The target was phosphoribosyl-AMP cyclohydrolase, with this sequence: MVELNFEKSVDGLLPAVVQDYVSGEVLMLAYINKLSWEKTLETGQAHYWSRSRNSLWLKGESSGNVQVIHDILVDCDSDTVVFKVDQIGDAACHTGHRSCFFRRVHQGELVVEGKPLFDPAQVYGSK

The starting binder was a nanobody, numbered here sequentially rather than by an antibody scheme: QVQLQESGGGLVQPGGSLRLSCAASGTTLSRGGAGWYRQAPGKERELVASILGSGGTNYAESVEGRFTISRDNVKNTLYLQMNSLKPEDTAMYYCRDAYSNSWGQGTQVTVSS

The two are predicted to dock like this:
């Protein structure tokens, strides 16, 4: 089993960059600890550690919209990983966007780029 | 409907070899990866080996260097070549598809003198 350098982090957490395995689109960034890392390797489904809940997090557990691991890359220091995933259910972000990185920095403002997979205004009313 | 059918188990002497096969239908083993798991009597099911859609492999420390996982994407079939078998390798061996989260029925491997 590949081991990561969790001891380099004060809280035992390392970043995981999550990419769509076909397009290469960066979908989200989350954190893993040794337990979530081992669960990801064991199951082939992405598991993260939630600092706010202090608990293991299987992405999409209740909805069934898990992130199925296609490939894993590890950086030169073994302290950052890339999960190349098939994002079941299409949207990685609760806003309905496929990616959590849907806002662009432009002229001192955040500009929404692209459209969500469902129209939040139709679901929740006008802006 | 997803079906995973294991074969190739049996009785073998210590130091012997077996090759397990898992034929899949209703799913594509290369999409999300696949793996072999085992469960000995009175123990929890444990990962033996896995192979990602990209072809990257992962092995339990107890079998590394002795077992080799492989996948034939044309036949949609997962294999486990087990060499230098030991009595502690005795277990029911299961195939799993990570994409569908489906399990086979298992094939028994028994290593005894």
């Amino acid at each position: 089993m590949v081991e990561l350098n969790f001891e380099k982090s004060v809280d035992g957490l390392l970043p995981a960059v999550v990419q769509d395995y076909v397009s290469g689109e960066v979908l989200m960034l989350a954190y893993i600890n040794k337990l979530s890392w081992e669960k990801t390797l064991e199951t082939g489904q992405a598991h993260y550690w939630s600092r706010s809940r202090n608990s293991l997090w299987l992405k999409g557990e209740s909805s069934g919209n898990v992130q199925v691991i296609h490939d894993i890359l590890v950086d030169c220091d073994s302290d950052t990983v890339v999960f190349k995933v098939d994002q079941i259910g299409d949207a990685a972000c609760h806003t309905g966007h496929r990616s959590c990185f849907f806002r662009r920095v432009h002229q001192g403002e955040l500009v929404v780029e692209g459209k969500p997979l469902f129209d939040p205004a139709q679901v929740y009313g006008s802006k | 409907q997803v079906q995973l059918q294991e074969s190739g188990g049996g009785l073998v002497q210590p130091g012997g070899s077996l090759r397990l096969s898992c034929a899949a239908s209703g799913t594509t083993l290369s999409r999300g990866g696949a793996g072999w798991y085992r469960q000995a009597p009175g123990k929890e099911r444990e990962l033996v080996a896995s192979i990602l859609g990209s072809g990257g492999t992962n092995y339990a420390e107890s079998v590394e260097g002795r077992f080799t996982i492989s996948r034939d994407n044309v036949k949609n079939t997962l294999y486990l070549q087990m060499n230098s078998l030991k009595p502690e390798d005795t277990a029911m061996y299961y195939c799993r598809d990570a994409y569908s989260n489906s399990w086979g029925q298992g094939t028994q491997v028994t290593v005894s003198s």

The site joined the end of a target helix, T40 to E42 and T43, with strand residues V68 to D71 and nearby D86 and I88. The binder's CDR2 ran along the strand, hydrogen bonding backbone to backbone with target H70. Binder Y37 and R96 bonded to the helix backbone, and L47 rested against target E42. Every structure and shift in binding here was computed, not measured. Each mutant was compared with the parent, the best design up to that point.

## G32T

Let's begin in CDR1, where binder G32 only grazed target V68 and I69. With G32T, the modelled complex held about as well as before, and the parent stayed. The threonine brushed target H70. Elsewhere, binder Y99 gained a hydrogen bond to target D86 while binder G53 lost its bond to H70, so gains and losses may have cancelled.

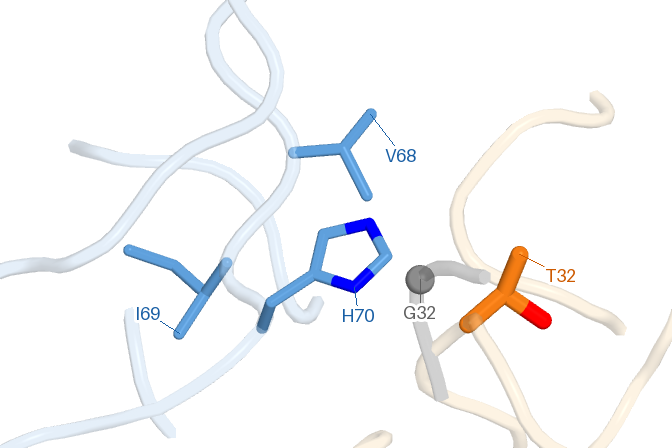
G32T beside target V68, I69 and H70, with the old side chain gray, the new one orange and target residues blue. Here and below, any dashes link polar atoms that lie close in one sampled model; some don't hold up in repeat predictions, and the text doesn't count them.

## N58I

In CDR2, N58 lay at the fringe of target M1, V2 and L41. The computed result for N58I was tighter binding, and this mutant became the parent. The isoleucine still only skimmed M1 and L41, so the contacts explained little, though a nonpolar side chain may have better suited these greasy neighbors.

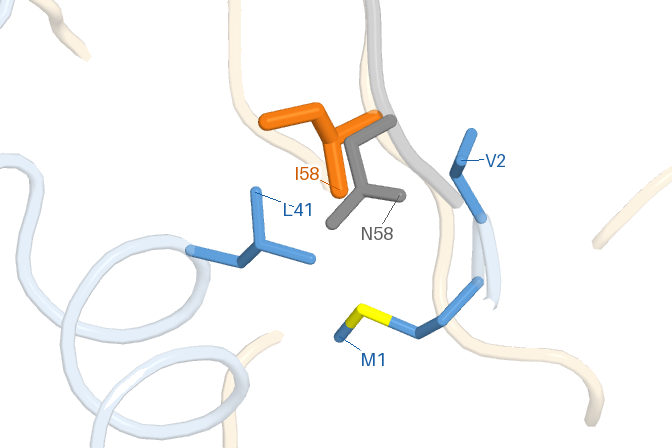
N58I with target M1, V2 and L41.

## S50G

Binder S50, also in CDR2, made only glancing contact with target L41. The S50G mutant's affinity was estimated to be far below the parent's, and it could not be placed reliably on the target. So faint a contact hardly explained that; perhaps the serine supported the shape of CDR2.

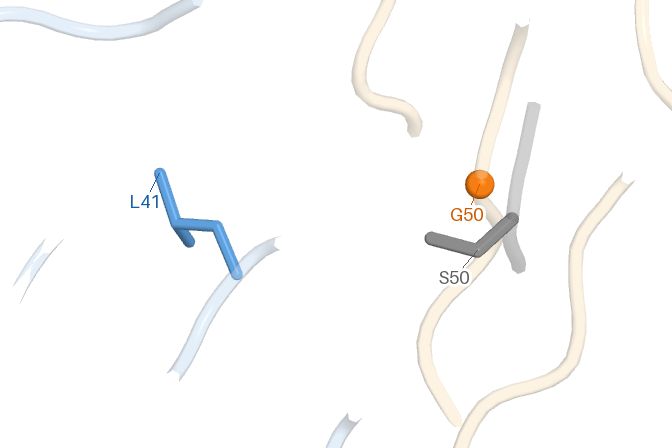
S50G next to target L41.

## S30G

Back in CDR1, S30 just reached target H70. Introducing S30G left predicted affinity about the same, and the change was not kept. The glycine had no lasting target contact, although binder L52 and S54 settled against target I69 and H70, respectively. This serine seemed dispensable.

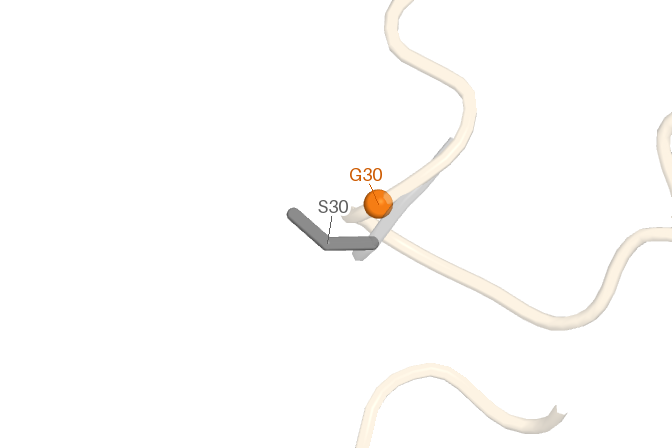
S30G, with no target residue near enough to draw.

## R31N

Next door, binder R31 formed a salt bridge with target D86 and a hydrogen bond from its backbone to target H70. Making the change R31N was expected to weaken binding greatly, so the parent stayed. No dependable binding geometry emerged. Short, neutral asparagine probably could not replace arginine's reach and charge.

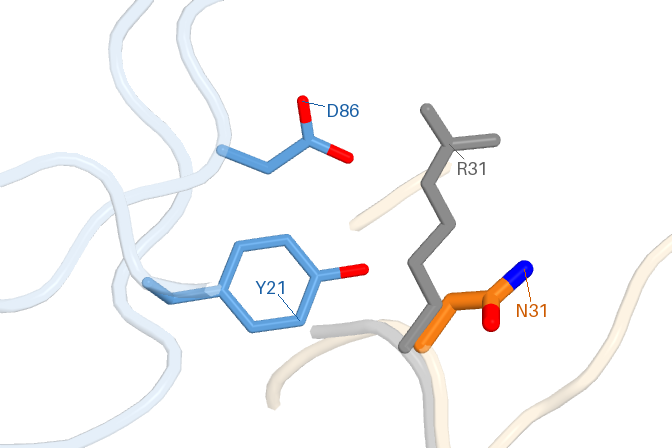
R31N, laid onto the parent's pose, with target Y21 and D86.

## S54H

In CDR2, S54 hydrogen bonded to the backbone of target H70, and both bonded to and leaned on target D71. The predicted effect of S54H was strongly unfavorable, and it was dropped. The mutant's placement was uncertain, but a ring may have been too bulky this close to the strand.

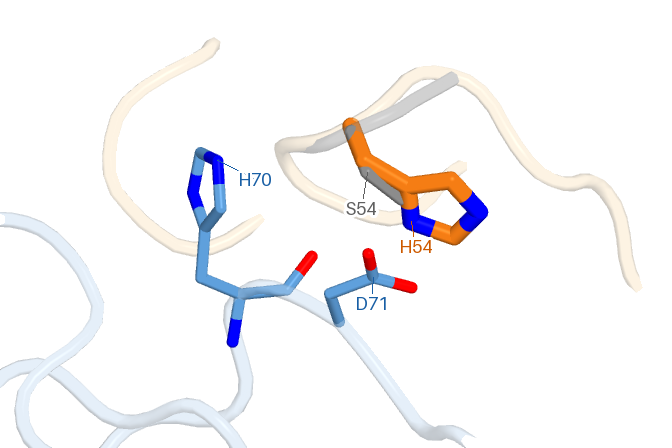
S54H with target H70 and D71.

## Y99Q

Over in CDR3, Y99 lay against target V68 and I88. Owing to Y99Q, the modelled complex weakened sharply, and the parent remained. Glutamine kept V68 and gained a hydrogen bond to target D86, but lost I88. Apparently a neutral hydrogen bond could not repay the lost nonpolar contact.

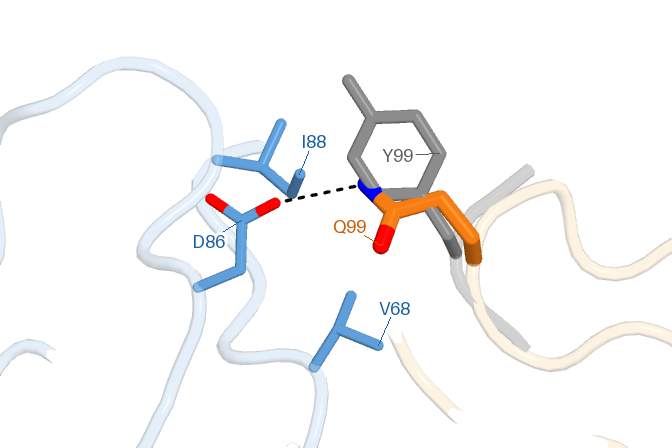
Y99Q among target V68, D86 and I88.

## S54G and Y99R

This mutant changed both binder S54, beside target H70 and D71, and binder Y99, on target V68 and I88. For S54G with Y99R, the computation gave tighter binding, and both were carried forward.

R99 kept the V68 and I88 contacts and added a salt bridge to target D86. Arginine plausibly suited this spot because its long stem could cover nonpolar surface while its charged tip met the acid. G54 let go of D71 but stayed bonded to H70 through its backbone. Binder L52 gained contact with target I69, while binder R31 and G53 lost their bonds to H70. This mutant alone could not apportion the credit.

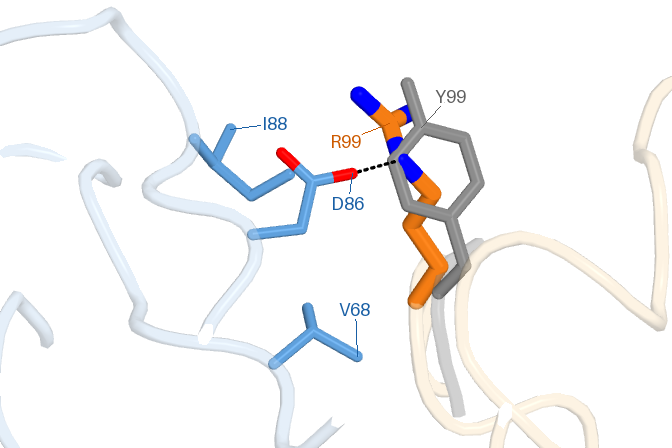
Y99R with target V68, D86 and I88.

## G53V and R99Y

Binder G53 now only brushed target I69 and H70, while R99 engaged target V68, I88 and D86. With G53V and R99Y together, estimated affinity fell far below the parent's, and neither was kept. There was no trustworthy pose to inspect. Branched valine may have distorted CDR2, and tyrosine could not form the salt bridge; either could have hurt.

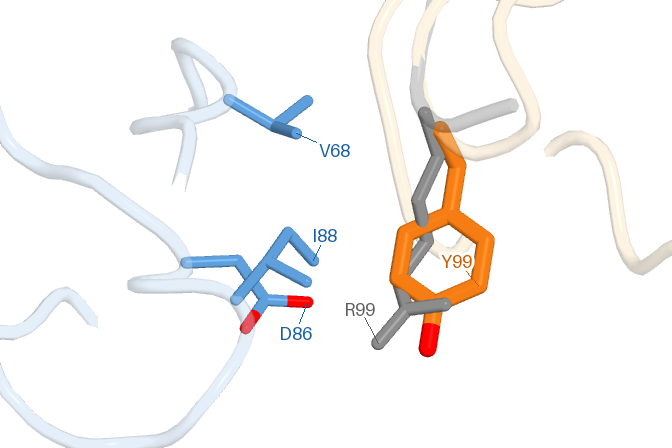
R99Y, laid onto the parent's pose, with target V68, D86 and I88.

## G54D

Binder G54 held target H70 through backbone hydrogen bonds. Introducing G54D greatly decreased predicted affinity, so glycine stayed. The mutant found no convincing fit. Aspartate may have been repelled by target D71, and, taken with histidine's result, it suggested little room for anything beyond serine.

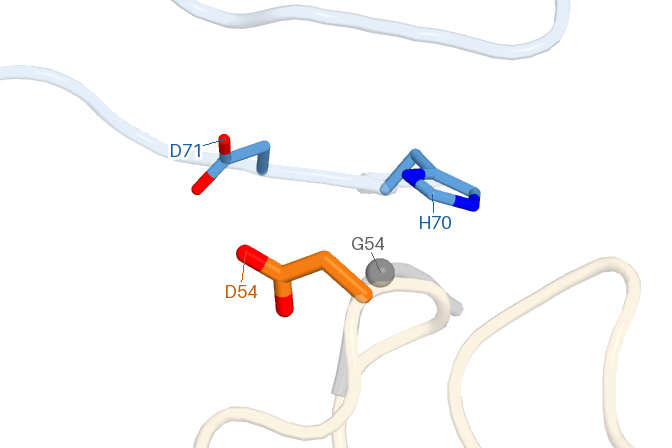
G54D beside target H70 and D71.

## G33Y

In CDR1, G33 had no consistent contact with the target. Adding G33Y was expected to make binding tighter, and this mutant became the parent. The tyrosine lay against target L41, T43 and G44 and hydrogen bonded to the backbone of L41 and E42. Binder G53 also regained its backbone bond to target H70. The ring likely filled vacant space while its hydroxyl met the exposed end of the helix.

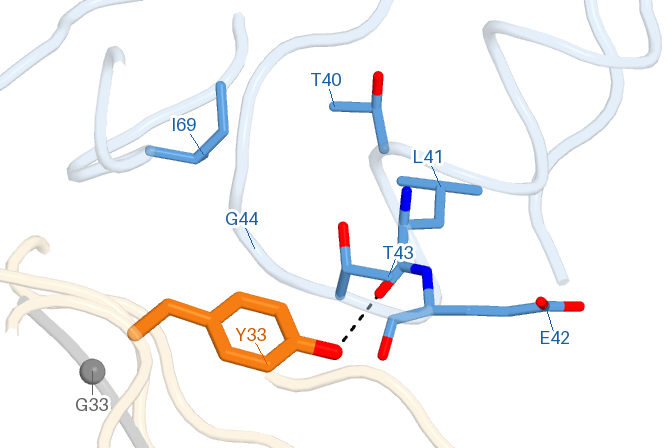
G33Y with target T40 through G44 and I69.

## Y33H and R99L

Here binder Y33, at the target helix, became histidine, and R99, spanning target V68, I88 and D86, became leucine. The pair's computed effect was highly unfavorable, and it was discarded. H33 touched target T43 and G44 and made a backbone bond to target I69, but lost the helix hydrogen bonds. L99 retained only V68. Losses at either position could have been responsible.

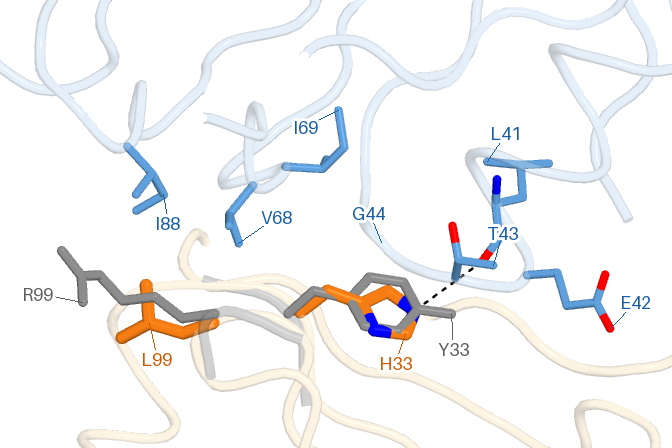
Y33H and R99L with target L41 through G44, V68, I69 and I88.

## G53N

Binder G53 was paired backbone to backbone with target H70. Owing to G53N, the predicted complex became much weaker, and the parent stood. Asparagine touched and hydrogen bonded to H70, but the backbone pairing disappeared. Earlier mutants had lost that bond without such a penalty, so I would suspect this turn needed glycine's small size or backbone freedom.

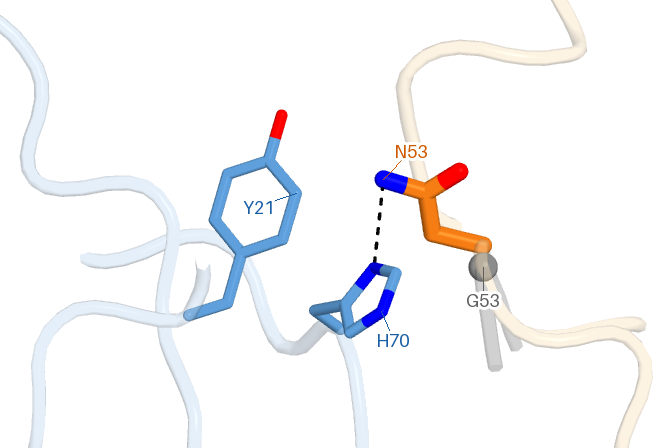
G53N near target Y21 and H70.

## Y33F and G53N

The next mutant combined G53N, at target H70, with Y33F, removing the hydroxyl from the ring at the target helix. Computed binding was far weaker, and both changes were set aside. F33 kept target T43 and G44 but made no helix hydrogen bonds. N53 again engaged H70, while binder G54 lost its bond there and L52 left target I69. Since G53N alone was so costly, the hydroxyl's worth remained unresolved.

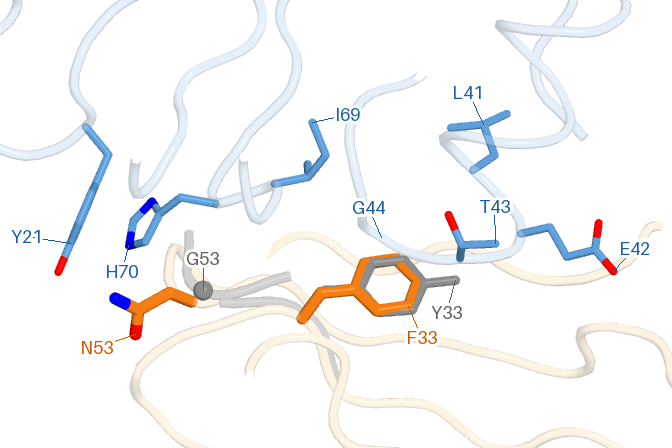
Y33F and G53N with target Y21, L41 through G44, I69 and H70.

## Y33W

Binder Y33, bonded to the backbone of target L41 and E42, was then changed on its own. The Y33W mutant's affinity was estimated to be lower than the parent's, so tyrosine stayed. Tryptophan covered target E42, T43 and G44 without those hydrogen bonds, and binder I58 lost contact with L41. A larger ring apparently could not substitute for a well-placed hydroxyl.

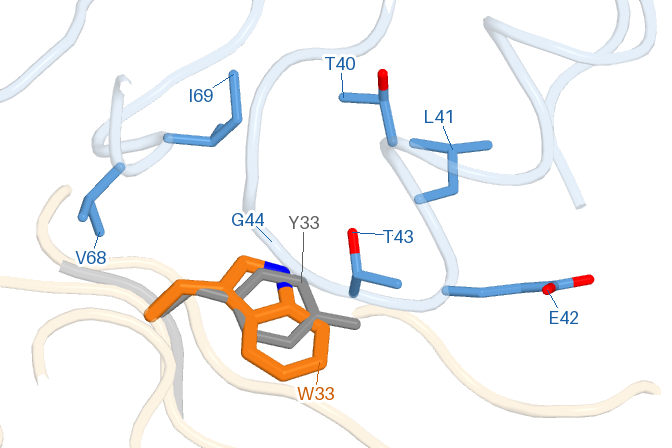
Y33W with target T40 through G44, V68 and I69.

## G53L

Back in CDR2, G53, a backbone partner of target H70, became leucine. Introducing G53L cut predicted affinity steeply, and it was not retained. L53 kept the backbone bond and pressed against H70. However, binder G54 lost its bond to H70, and binder L52 and R99 lost contact with target I69 and V68, respectively. The added bulk probably pushed other residues out of position.

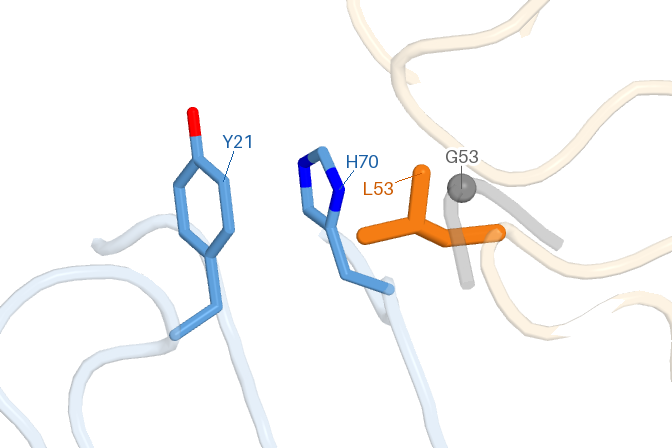
G53L near target Y21 and H70.

## Y33W and R99Y

This mutant replaced binder Y33, at the target helix, and R99, the salt bridge partner of target D86. Adding Y33W and R99Y was expected to make binding much weaker, and the parent was kept. W33 touched target T43, G44 and I69 without the helix bonds, and Y99 covered target V68 and I88 without the salt bridge. The drop exceeded that for Y33W alone, suggesting that arginine's charge mattered.

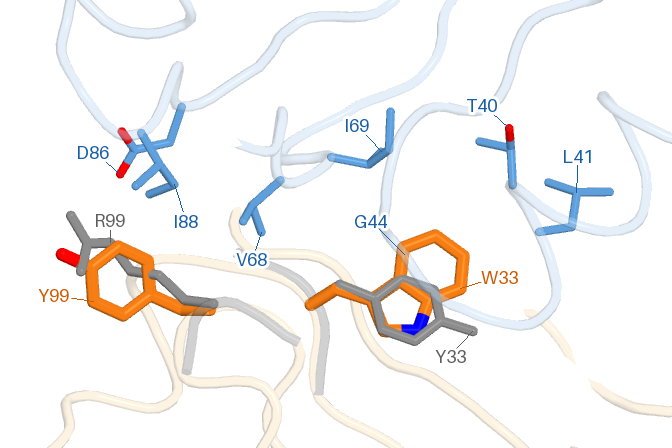
Y33W and R99Y with target T40, L41, G44, V68, I69, D86 and I88.

## What the target asked for

The best design carried G33Y, S54G, N58I and Y99R, and was predicted to bind far better than the start, with a confidently modelled interface. Its sequence was: QVQLQESGGGLVQPGGSLRLSCAASGTTLSRGYAGWYRQAPGKERELVASILGGGGTIYAESVEGRFTISRDNVKNTLYLQMNSLKPEDTAMYYCRDARSNSWGQGTQVTVSS

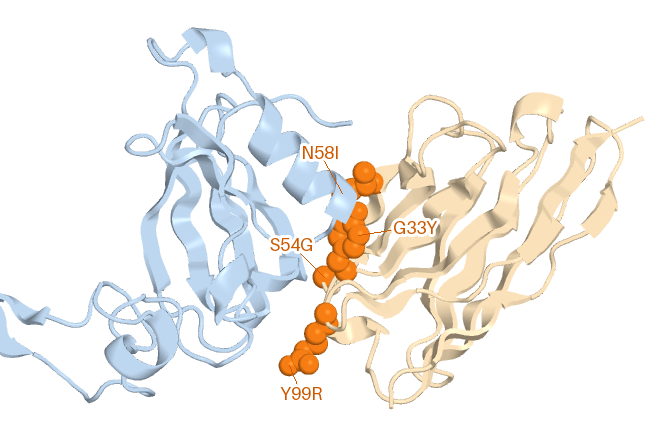
The final complex, with the target pale blue, the binder pale orange and side chains differing from the start as orange spheres.

So what should you take away? At the target helix, the predictions favored tyrosine at binder position 33, offering a ring for surface contact and a hydroxyl for the backbone. They also favored nonpolar I58 beside target L41. Binder Y37, L47, R96 and A98 completed that side, though none was varied.

Around target D86, they favored long, positive side chains: R31 and R99 in the binder, the latter also covering target V68 and I88. Along the target strand, they favored a compact CDR2, with L52 lying on the surface, glycine at 53, and glycine or serine at 54, letting the backbone pair with target H70.

The predictions argued against larger residues at binder position 53, bulk or negative charge at 54, short neutral replacements at 31 and 99, and tryptophan at 33. They also argued against glycine at 50, a reminder that a residue can matter while scarcely touching the target.